Interviewer: This site mixes greasy side chains with acidic and basic ones, so a binder has to cover hydrophobic surface without stranding a charge. The target is a DUF5611 domain-containing protein from Thermoplasmata, possibly just one domain of it, and the binder is a nanobody, numbered sequentially along its chain.

The target sequence is MREYKIKKGHNVDLQDLVHKYFGVKGDVEKGFKFNAGAIGIVFIQKKGSSLFIDVEPSREKCSDFSVIRKWNDFLFEATGKTAKERKKELTKI

The starting nanobody is QVQLVESGGGLVQAGDSLRLSCAASGRTSIIYFMAWFRQAPGKEREFVAAINWSSGSTYYADSVRGRFTISKDNAKNTVNLRMNSLKSEDTAIYYCAAMIFTDSIPWWRESSYDYWGQGTQVTVSS

Predicted structure:
Amino acid sequence: MREYKIKKGHNVDLQDLVHKYFGVKGDVEKGFKFNAGAIGIVFIQKKGSSLFIDVEPSREKCSDFSVIRKWNDFLFEATGKTAKERKKELTKI
Amino acid sequence: QVQLVESGGGLVQAGDSLRLSCAASGRTSIIYFMAWFRQAPGKEREFVAAINWSSGSTYYADSVRGRFTISKDNAKNTVNLRMNSLKSEDTAIYYCAAMIFTDSIPWWRESSYDYWGQGTQVTVSS
Repeated sequence: MREYKIKKGHNVDLQDLVHKYFGVKGDVEKGFKFNAGAIGIVFIQKKGSSLFIDVEPSREKCSDFSVIRKWNDFLFEATGKTAKERKKELTKI
Repeated sequence: QVQLVESGGGLVQAGDSLRLSCAASGRTSIIYFMAWFRQAPGKEREFVAAINWSSGSTYYADSVRGRFTISKDNAKNTVNLRMNSLKSEDTAIYYCAAMIFTDSIPWWRESSYDYWGQGTQVTVSS
């Protein structure tokens, strides 16, 4: 389970965003799992200013980098933070 | 933030078994995946096996499926690679790696892994 701090002032309807990217609906406050295709099975939950995500990757290798780009775009829109910012926060001492 | 130390390498004969261990220390709570990669002389480093640290799900390269088994010991913060039916083609330096980032970077790609051990030599003689 990975915690992503949502950027201060970033405001998005996460349920609408999940539907936009993955075509599924669910209660993001209670958290839910969905099949994100070649990415794998995703759990997502919003708690206050934090987004909690877990991914069980597909066992099949995915050669289509557009799938990876779509996932990173989703995380950027959901958190307001770039991949570099998200990684820096996780490795910060 | 995470330190990795491999052990268990050595010289064995074809058909033998060998068990590698990787001890993780530091901020191990941020680990998403642990993996083994290997590099034979004159070749690029290649994926061998990976394990999801929380779920225990395992992933293998086709060349080792059925012969190698990756496992974890949460109490010791270790990941193990049991290698059966070793072949001369398995000769390589074996590296332990840890992934802490989940931004859909594939589990089979070297660039997905953030922390690396120094490696342990495995040599399989015929």

Designer: All the structures and binding changes here are computed, not measured. In the starting model, CDR2 gathers around the target's E56, CDR1 touches its R2 and P57, and CDR3 spreads across strand, loop and helix. Each mutant is compared with the incumbent, the best design so far.

Interviewer: If Y59→A and Y115→I were the only differences from the starting design, would binding stay the same?

Designer: No, it is predicted to decrease. Y59 in CDR2 hydrogen-bonds to the target's E56 and the backbone of P57, and rests against R59. Y115 in CDR3 only grazes the target's T91. The mutant cannot be placed reliably on the target. Losing the well-connected Y59 is the likelier cause, though the two mutations are not separated.

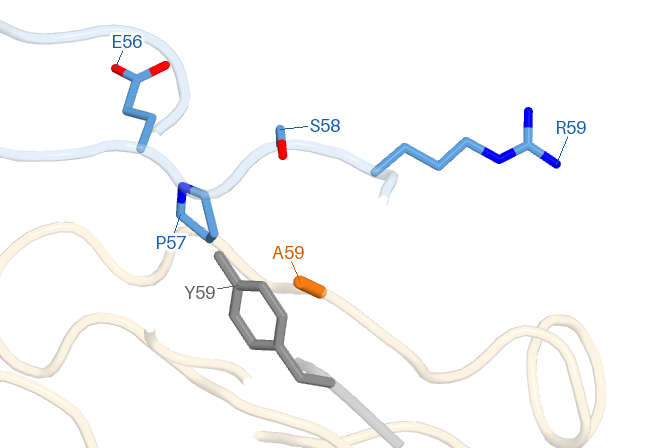
Y59→A near the target's E56, P57 and R59, with the old side chain gray, the new one orange and target residues blue. The close-ups each come from a single predicted structure, whose polar contacts are dashed; the text counts only contacts that most of the models share.

Interviewer: How does a mutant with Y32→F and S104→N compare with the incumbent?

Designer: It outperforms it in the prediction, and both mutations are kept. In CDR1, Y32 hydrogen-bonds to the backbone of the target's V55 and touches P57, while phenylalanine, lacking the hydroxyl, lies against both. In CDR3, S104 touches the target's W71, but asparagine finds no lasting partner. The binder's I105 also gains contact with V55. Better hydrophobic cover of V55 may help, but neither mutation can take the credit alone.

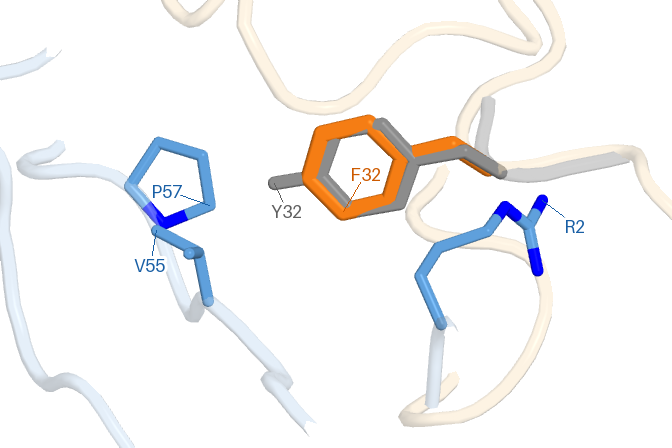
Y32→F beside the target's R2, V55 and P57.

Interviewer: Is it true, as my colleague thinks, that N52→K binds more poorly than the incumbent?

Designer: No, it is expected to bind more strongly, and it becomes the incumbent. N52 in CDR2 makes a hydrogen bond to the target's E56. The longer, positive lysine forms salt bridges with both D54 and E56 and hydrogen-bonds to the backbone of V55. Pairing with two acids apparently outweighs the loss of the binder's Y59 bond to E56 and its F101 contact with L90.

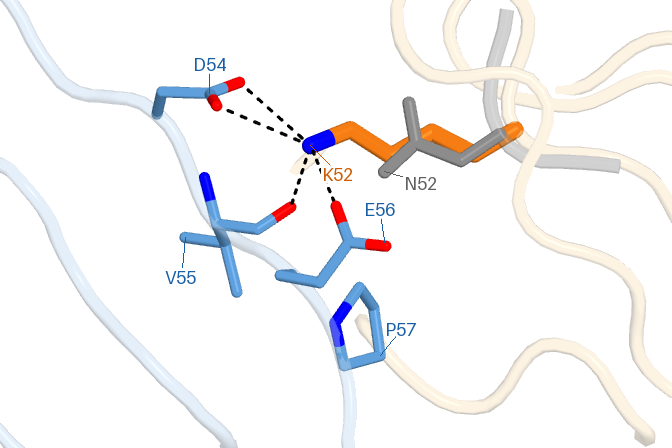
N52→K with the target's D54, V55 and E56.

Interviewer: Evaluate S55→D with I105→Y: better binder, worse binder or equivalent?

Designer: A far worse binder by prediction. S55 in CDR2 hydrogen-bonds to the target's E56, and I105 in CDR3 nestles among the target's I39, V55, P57 and W71. The mutant has no dependable binding arrangement, so I can only infer the cause. Aspartate would bring one negative charge up to another, and tyrosine may be too large for that hydrophobic hollow. Either or both could be responsible.

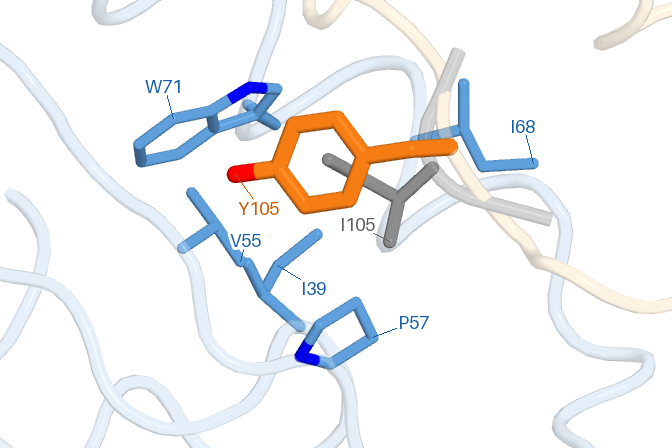
I105→Y among the target's I39, V55, P57 and W71.

Interviewer: With F32→V and T102→Y together, would binding be unchanged?

Designer: No, the modelled binding weakens. Position 32 makes only glancing contact either way, with the target's V55 and P57 before and R2 after. In CDR3, T102 hydrogen-bonds to the target's Y4. Tyrosine instead lies against R2, D54 and V55, hydrogen-bonds to D54, and bonds to W71 through its backbone. The binder's R27 loses its bond to the backbone of K92. With so much gained at 102, the contacts do not clearly explain the decline.

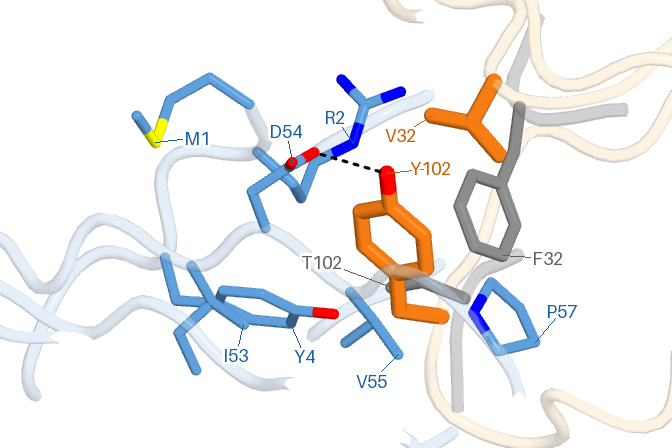
T102→Y and F32→V near the target's R2, Y4, D54 and V55.

Interviewer: Where does R27→N stand against the incumbent in affinity?

Designer: It matches it closely in the prediction, so the incumbent stays. R27 in CDR1 hydrogen-bonds to the backbone of the target's L90 and K92, whereas the shorter asparagine holds on to nothing consistently. The binder's I105 also loses touch with I39. Bonds near the end of the target chain may add little because water can readily replace them.

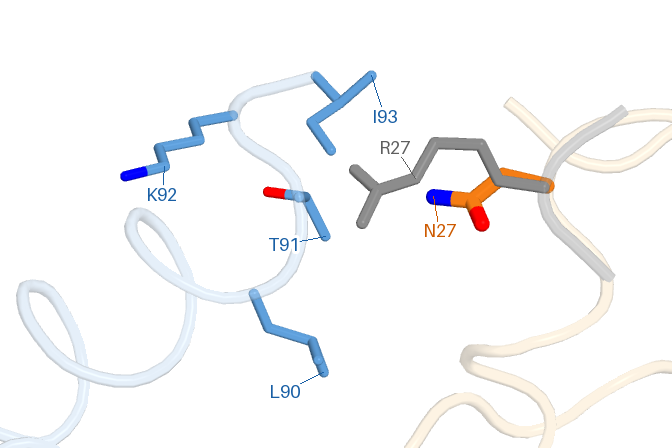
R27→N near the target's L90, T91 and K92.

Interviewer: My colleague suspects that S57→Y with F101→Y weakens binding. Is that so?

Designer: Yes, the prediction agrees. S57 in CDR2 hydrogen-bonds to the target's E56. Tyrosine gives up that bond, leaning on E56 and R59 and bonding to R59 instead. In CDR3, F101 covers A83, R86 and K87 on a target helix, but tyrosine keeps only K87. The added hydroxyl may suit that patch poorly, or the lost bond to E56 may matter more.

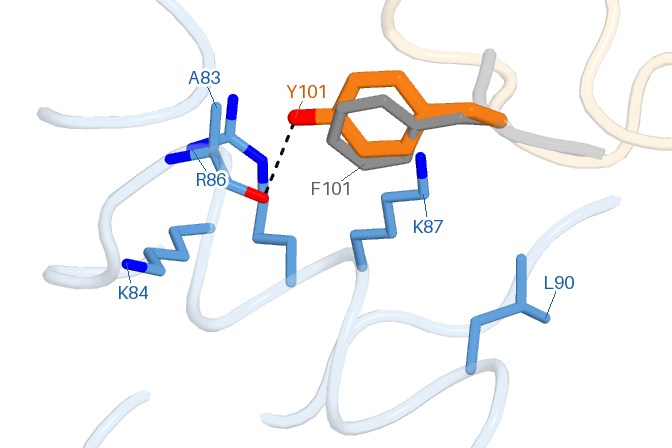
F101→Y by the target's A83, R86, K87 and L90.

Interviewer: Is W108→G better, worse or equivalent?

Designer: Worse, as computed. W108 in CDR3 lies against K61 and C62 in a target loop. Glycine makes no stable contact, and the binder's I30 loses its contact with L90. Removing the side chain uncovers that loop and may also leave CDR3 too flexible.

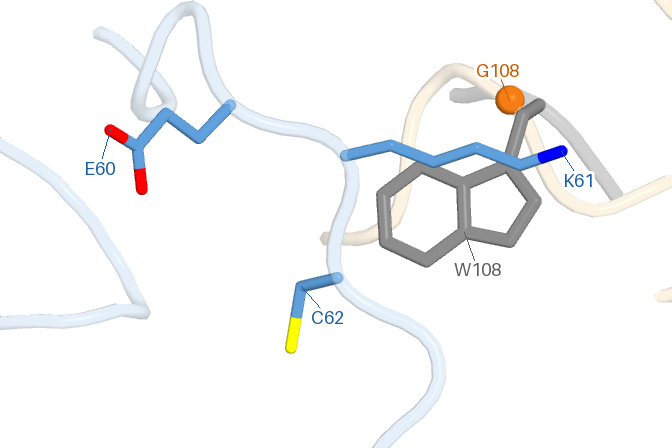
W108→G beside the target's E60, K61 and C62.

Interviewer: If I105→L were the only difference, would binding remain the same?

Designer: Yes, it is predicted to stay about the same, and isoleucine remains. Leucine keeps the contacts with the target's I39, V55 and W71 and drops only P57. The hollow seems to accept either shape of a medium-sized aliphatic side chain.

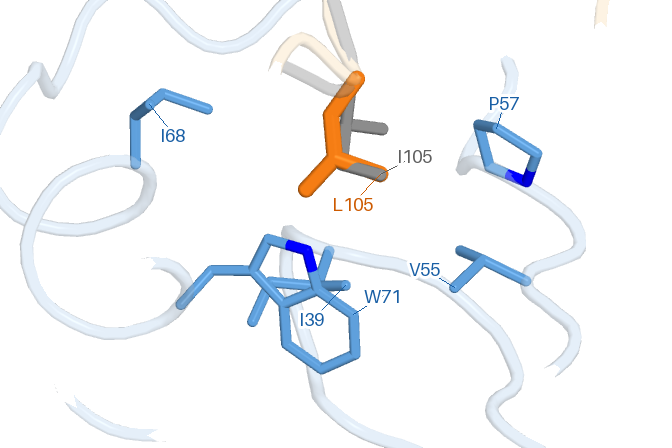
I105→L among the target's I39, V55, P57 and W71.

Interviewer: How does W108→D compare with the incumbent?

Designer: The two are close in predicted affinity, so tryptophan stays. Aspartate still touches the target's K61 and loses C62, but the binder's R109 gains a hydrogen bond to the C62 backbone. Taken with the glycine result, this suggests that a side chain against K61 is useful but need not be aromatic. An acid may suit a lysine neighbour, although no salt bridge appears.

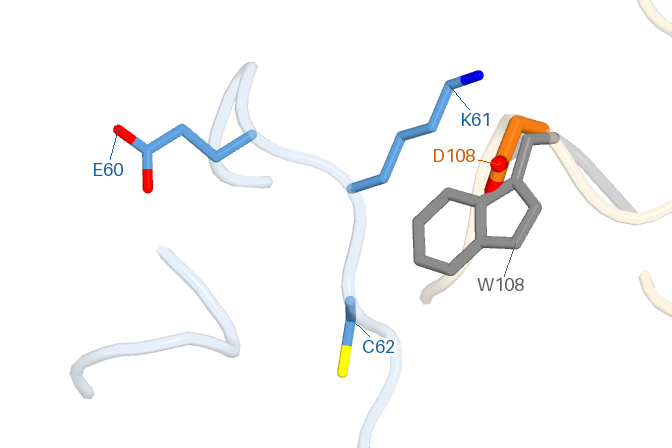
W108→D beside the target's E60, K61 and C62.

Interviewer: Does D103→M bind more poorly, as my colleague believes?

Designer: Yes, it is expected to. D103 in CDR3 forms a salt bridge with the target's R86, hydrogen-bonds to Y4 and touches L75. Methionine trades all that for contact with W71, and the binder's I30 and I100 both lose L90. It is neutral, so the probable cost is leaving R86 without its countercharge.

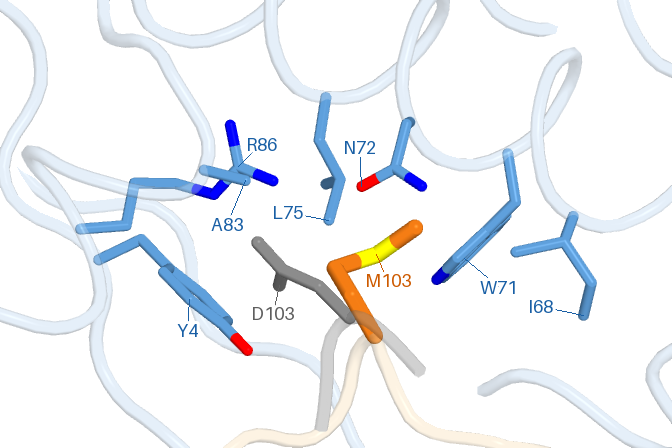
D103→M near the target's Y4, W71, L75 and R86.

Interviewer: Evaluate T102→I: better, worse or equivalent?

Designer: A better binder by prediction, and the new incumbent. Threonine's hydrogen bond to the target's Y4 goes. Isoleucine settles against R2 and I53, and its backbone bonds to W71. The binder's F101 regains L90, while I30 and I100 lose it and D103 loses its own bond to Y4. I infer that hydrophobic packing on these strands is worth more than the polar contacts it displaces.

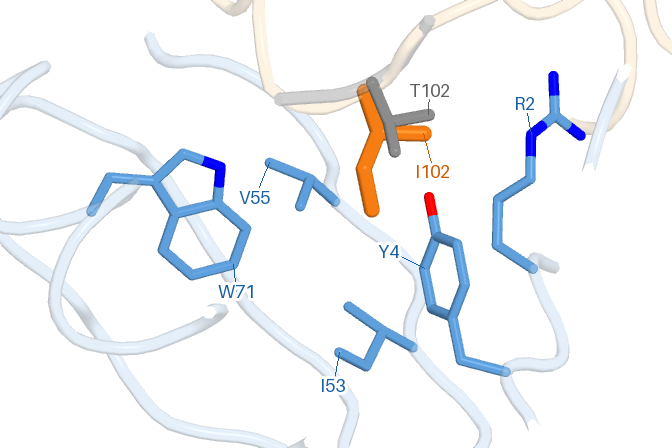
T102→I with the target's R2, Y4, I53 and W71.

Interviewer: With I102 in place, would I105→L leave binding unchanged?

Designer: Yes, the computed binding is again comparable, and the incumbent stands. Leucine once more touches the target's I39, V55 and W71 but not P57. The tolerance at 105 appears to survive the nearby mutation.

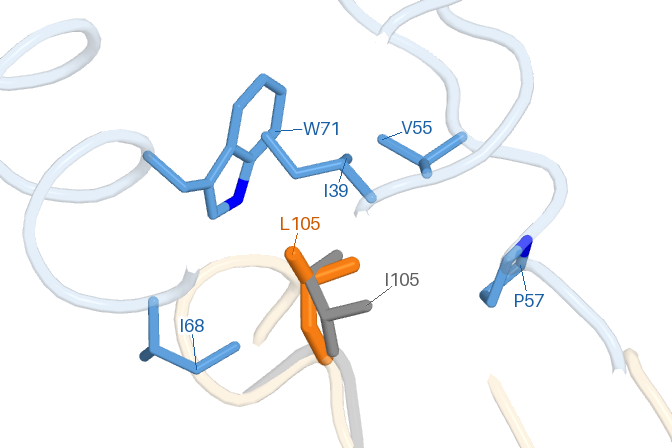
I105→L with the target's I39, V55, P57 and W71.

Interviewer: And how does D103→M compare with this incumbent?

Designer: It falls short in the prediction. Here D103 touches the target's N72 and L75 and pairs with R86. Methionine merely brushes W71, and the binder's I102 loses its backbone bond to that residue. Since the bond to Y4 is already absent, the salt bridge looks like the common thread in both methionine results.

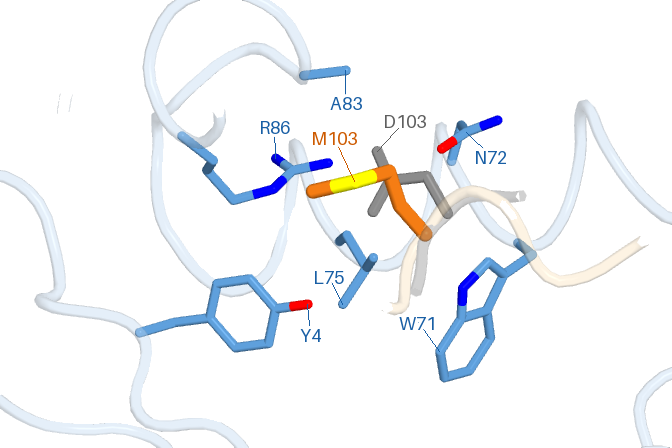
D103→M near the target's W71, N72, L75 and R86.

Interviewer: My colleague expects F32→E with D103→V to bind more poorly. Do you agree?

Designer: Yes, predicted binding is weaker. F32 only skims the target's R2, D54 and V55, while glutamate forms a salt bridge with R2. Valine at 103 touches W71 but gives up N72, L75 and the bridge to R86. The binder's I30 and I100 regain L90, but F101 loses A83, and I102 loses R2 and I53. This fits a need for an acid at 103, though glutamate could also be drawing R2 away from I102.

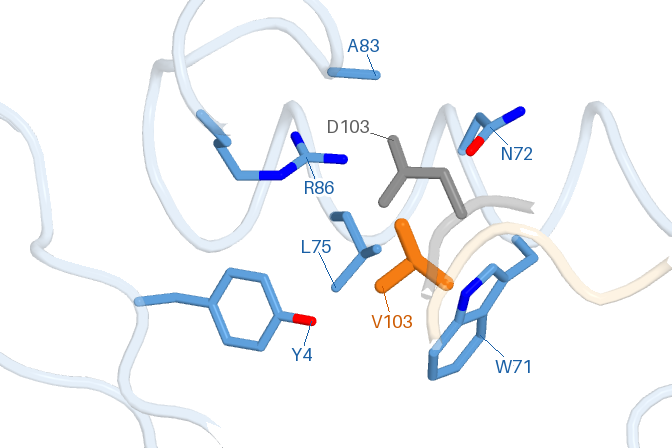
D103→V near the target's W71, N72, L75 and R86.

Interviewer: Is I102→P a better binder, a worse one or equivalent?

Designer: A worse one, as modelled. Proline still touches the target's R2 but loses I53 and the backbone bond to W71. The binder's D103 recovers Y4, yet I30 and I100 lose their backbone bonds to R2, and Q1 its bond to T91. Proline's ring restricts the backbone, which plausibly shifts the loop and disturbs contacts well beyond it.

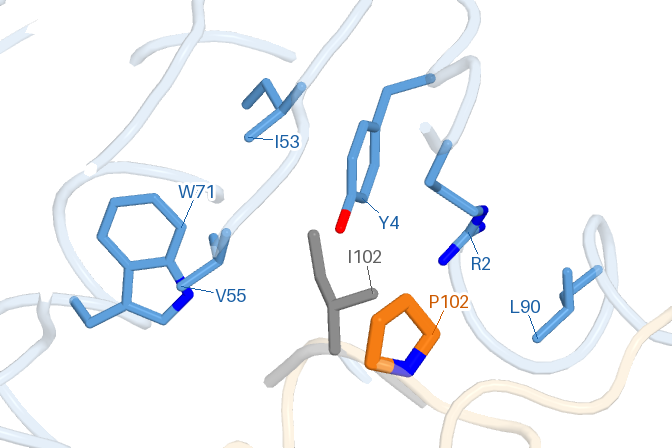
I102→P near the target's R2, I53 and W71.

Interviewer: If the only difference were I102→L, would binding stay the same?

Designer: Yes, it is expected to be about the same, so isoleucine stays. Leucine packs against the target's R2 and I53, and touches W71 in place of the backbone bond. The binder's D103 regains its hydrogen bond to Y4. Similar size and hydrophobicity seem to matter more than the exact branching.

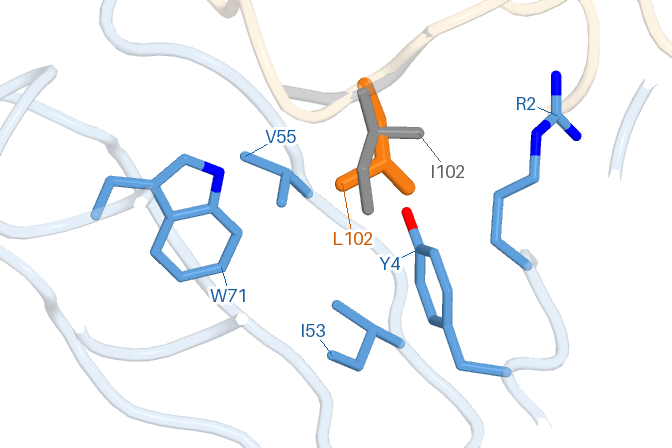
I102→L with the target's R2, Y4, I53 and W71.

Interviewer: Which design is best overall?

Designer: The one carrying Y32→F, N52→K, T102→I and S104→N. It is predicted to bind far better than the start, with moderate confidence in the modelled interface.

Its sequence is QVQLVESGGGLVQAGDSLRLSCAASGRTSIIFFMAWFRQAPGKEREFVAAIKWSSGSTYYADSVRGRFTISKDNAKNTVNLRMNSLKSEDTAIYYCAAMIFIDNIPWWRESSYDYWGQGTQVTVSS

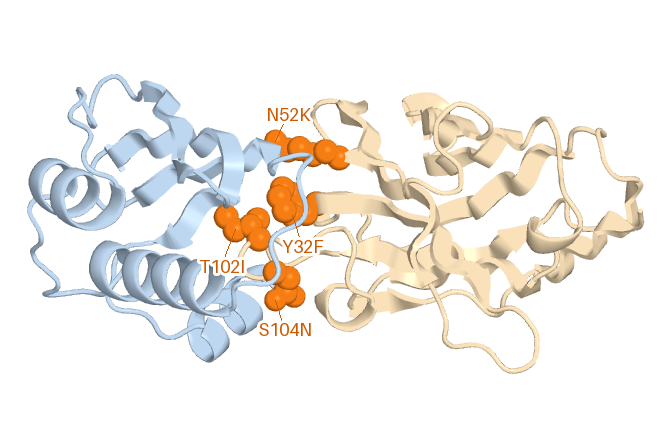
The whole final complex, with the target pale blue, the binder pale orange and side chains that differ from the start as orange spheres.

Interviewer: So what does this target want from a binder?

Designer: The predictions favor matched charges flanking a hydrophobic centre. That means lysine at binder position 52 for the target's D54 and E56, and aspartate at 103 for its R86. Between them, isoleucine or leucine suits 102, against R2 and I53, and also 105, against I39, V55 and W71.

They also favor keeping the binder's S55 and S57 as hydrogen-bond partners for E56, Y59 against P57 and R59, and F101 on the helix, though that evidence comes from paired mutations. The binder's W107 lies along the target's P57, R59 and K61, and D114 pairs with K87, but neither is tested. Position 27 tolerates asparagine, and 108 takes tryptophan or aspartate.

The predictions argue against hydrophobic replacements at 103, proline at 102 and glycine at 108. An acid at 55 combined with tyrosine at 105 fares especially badly.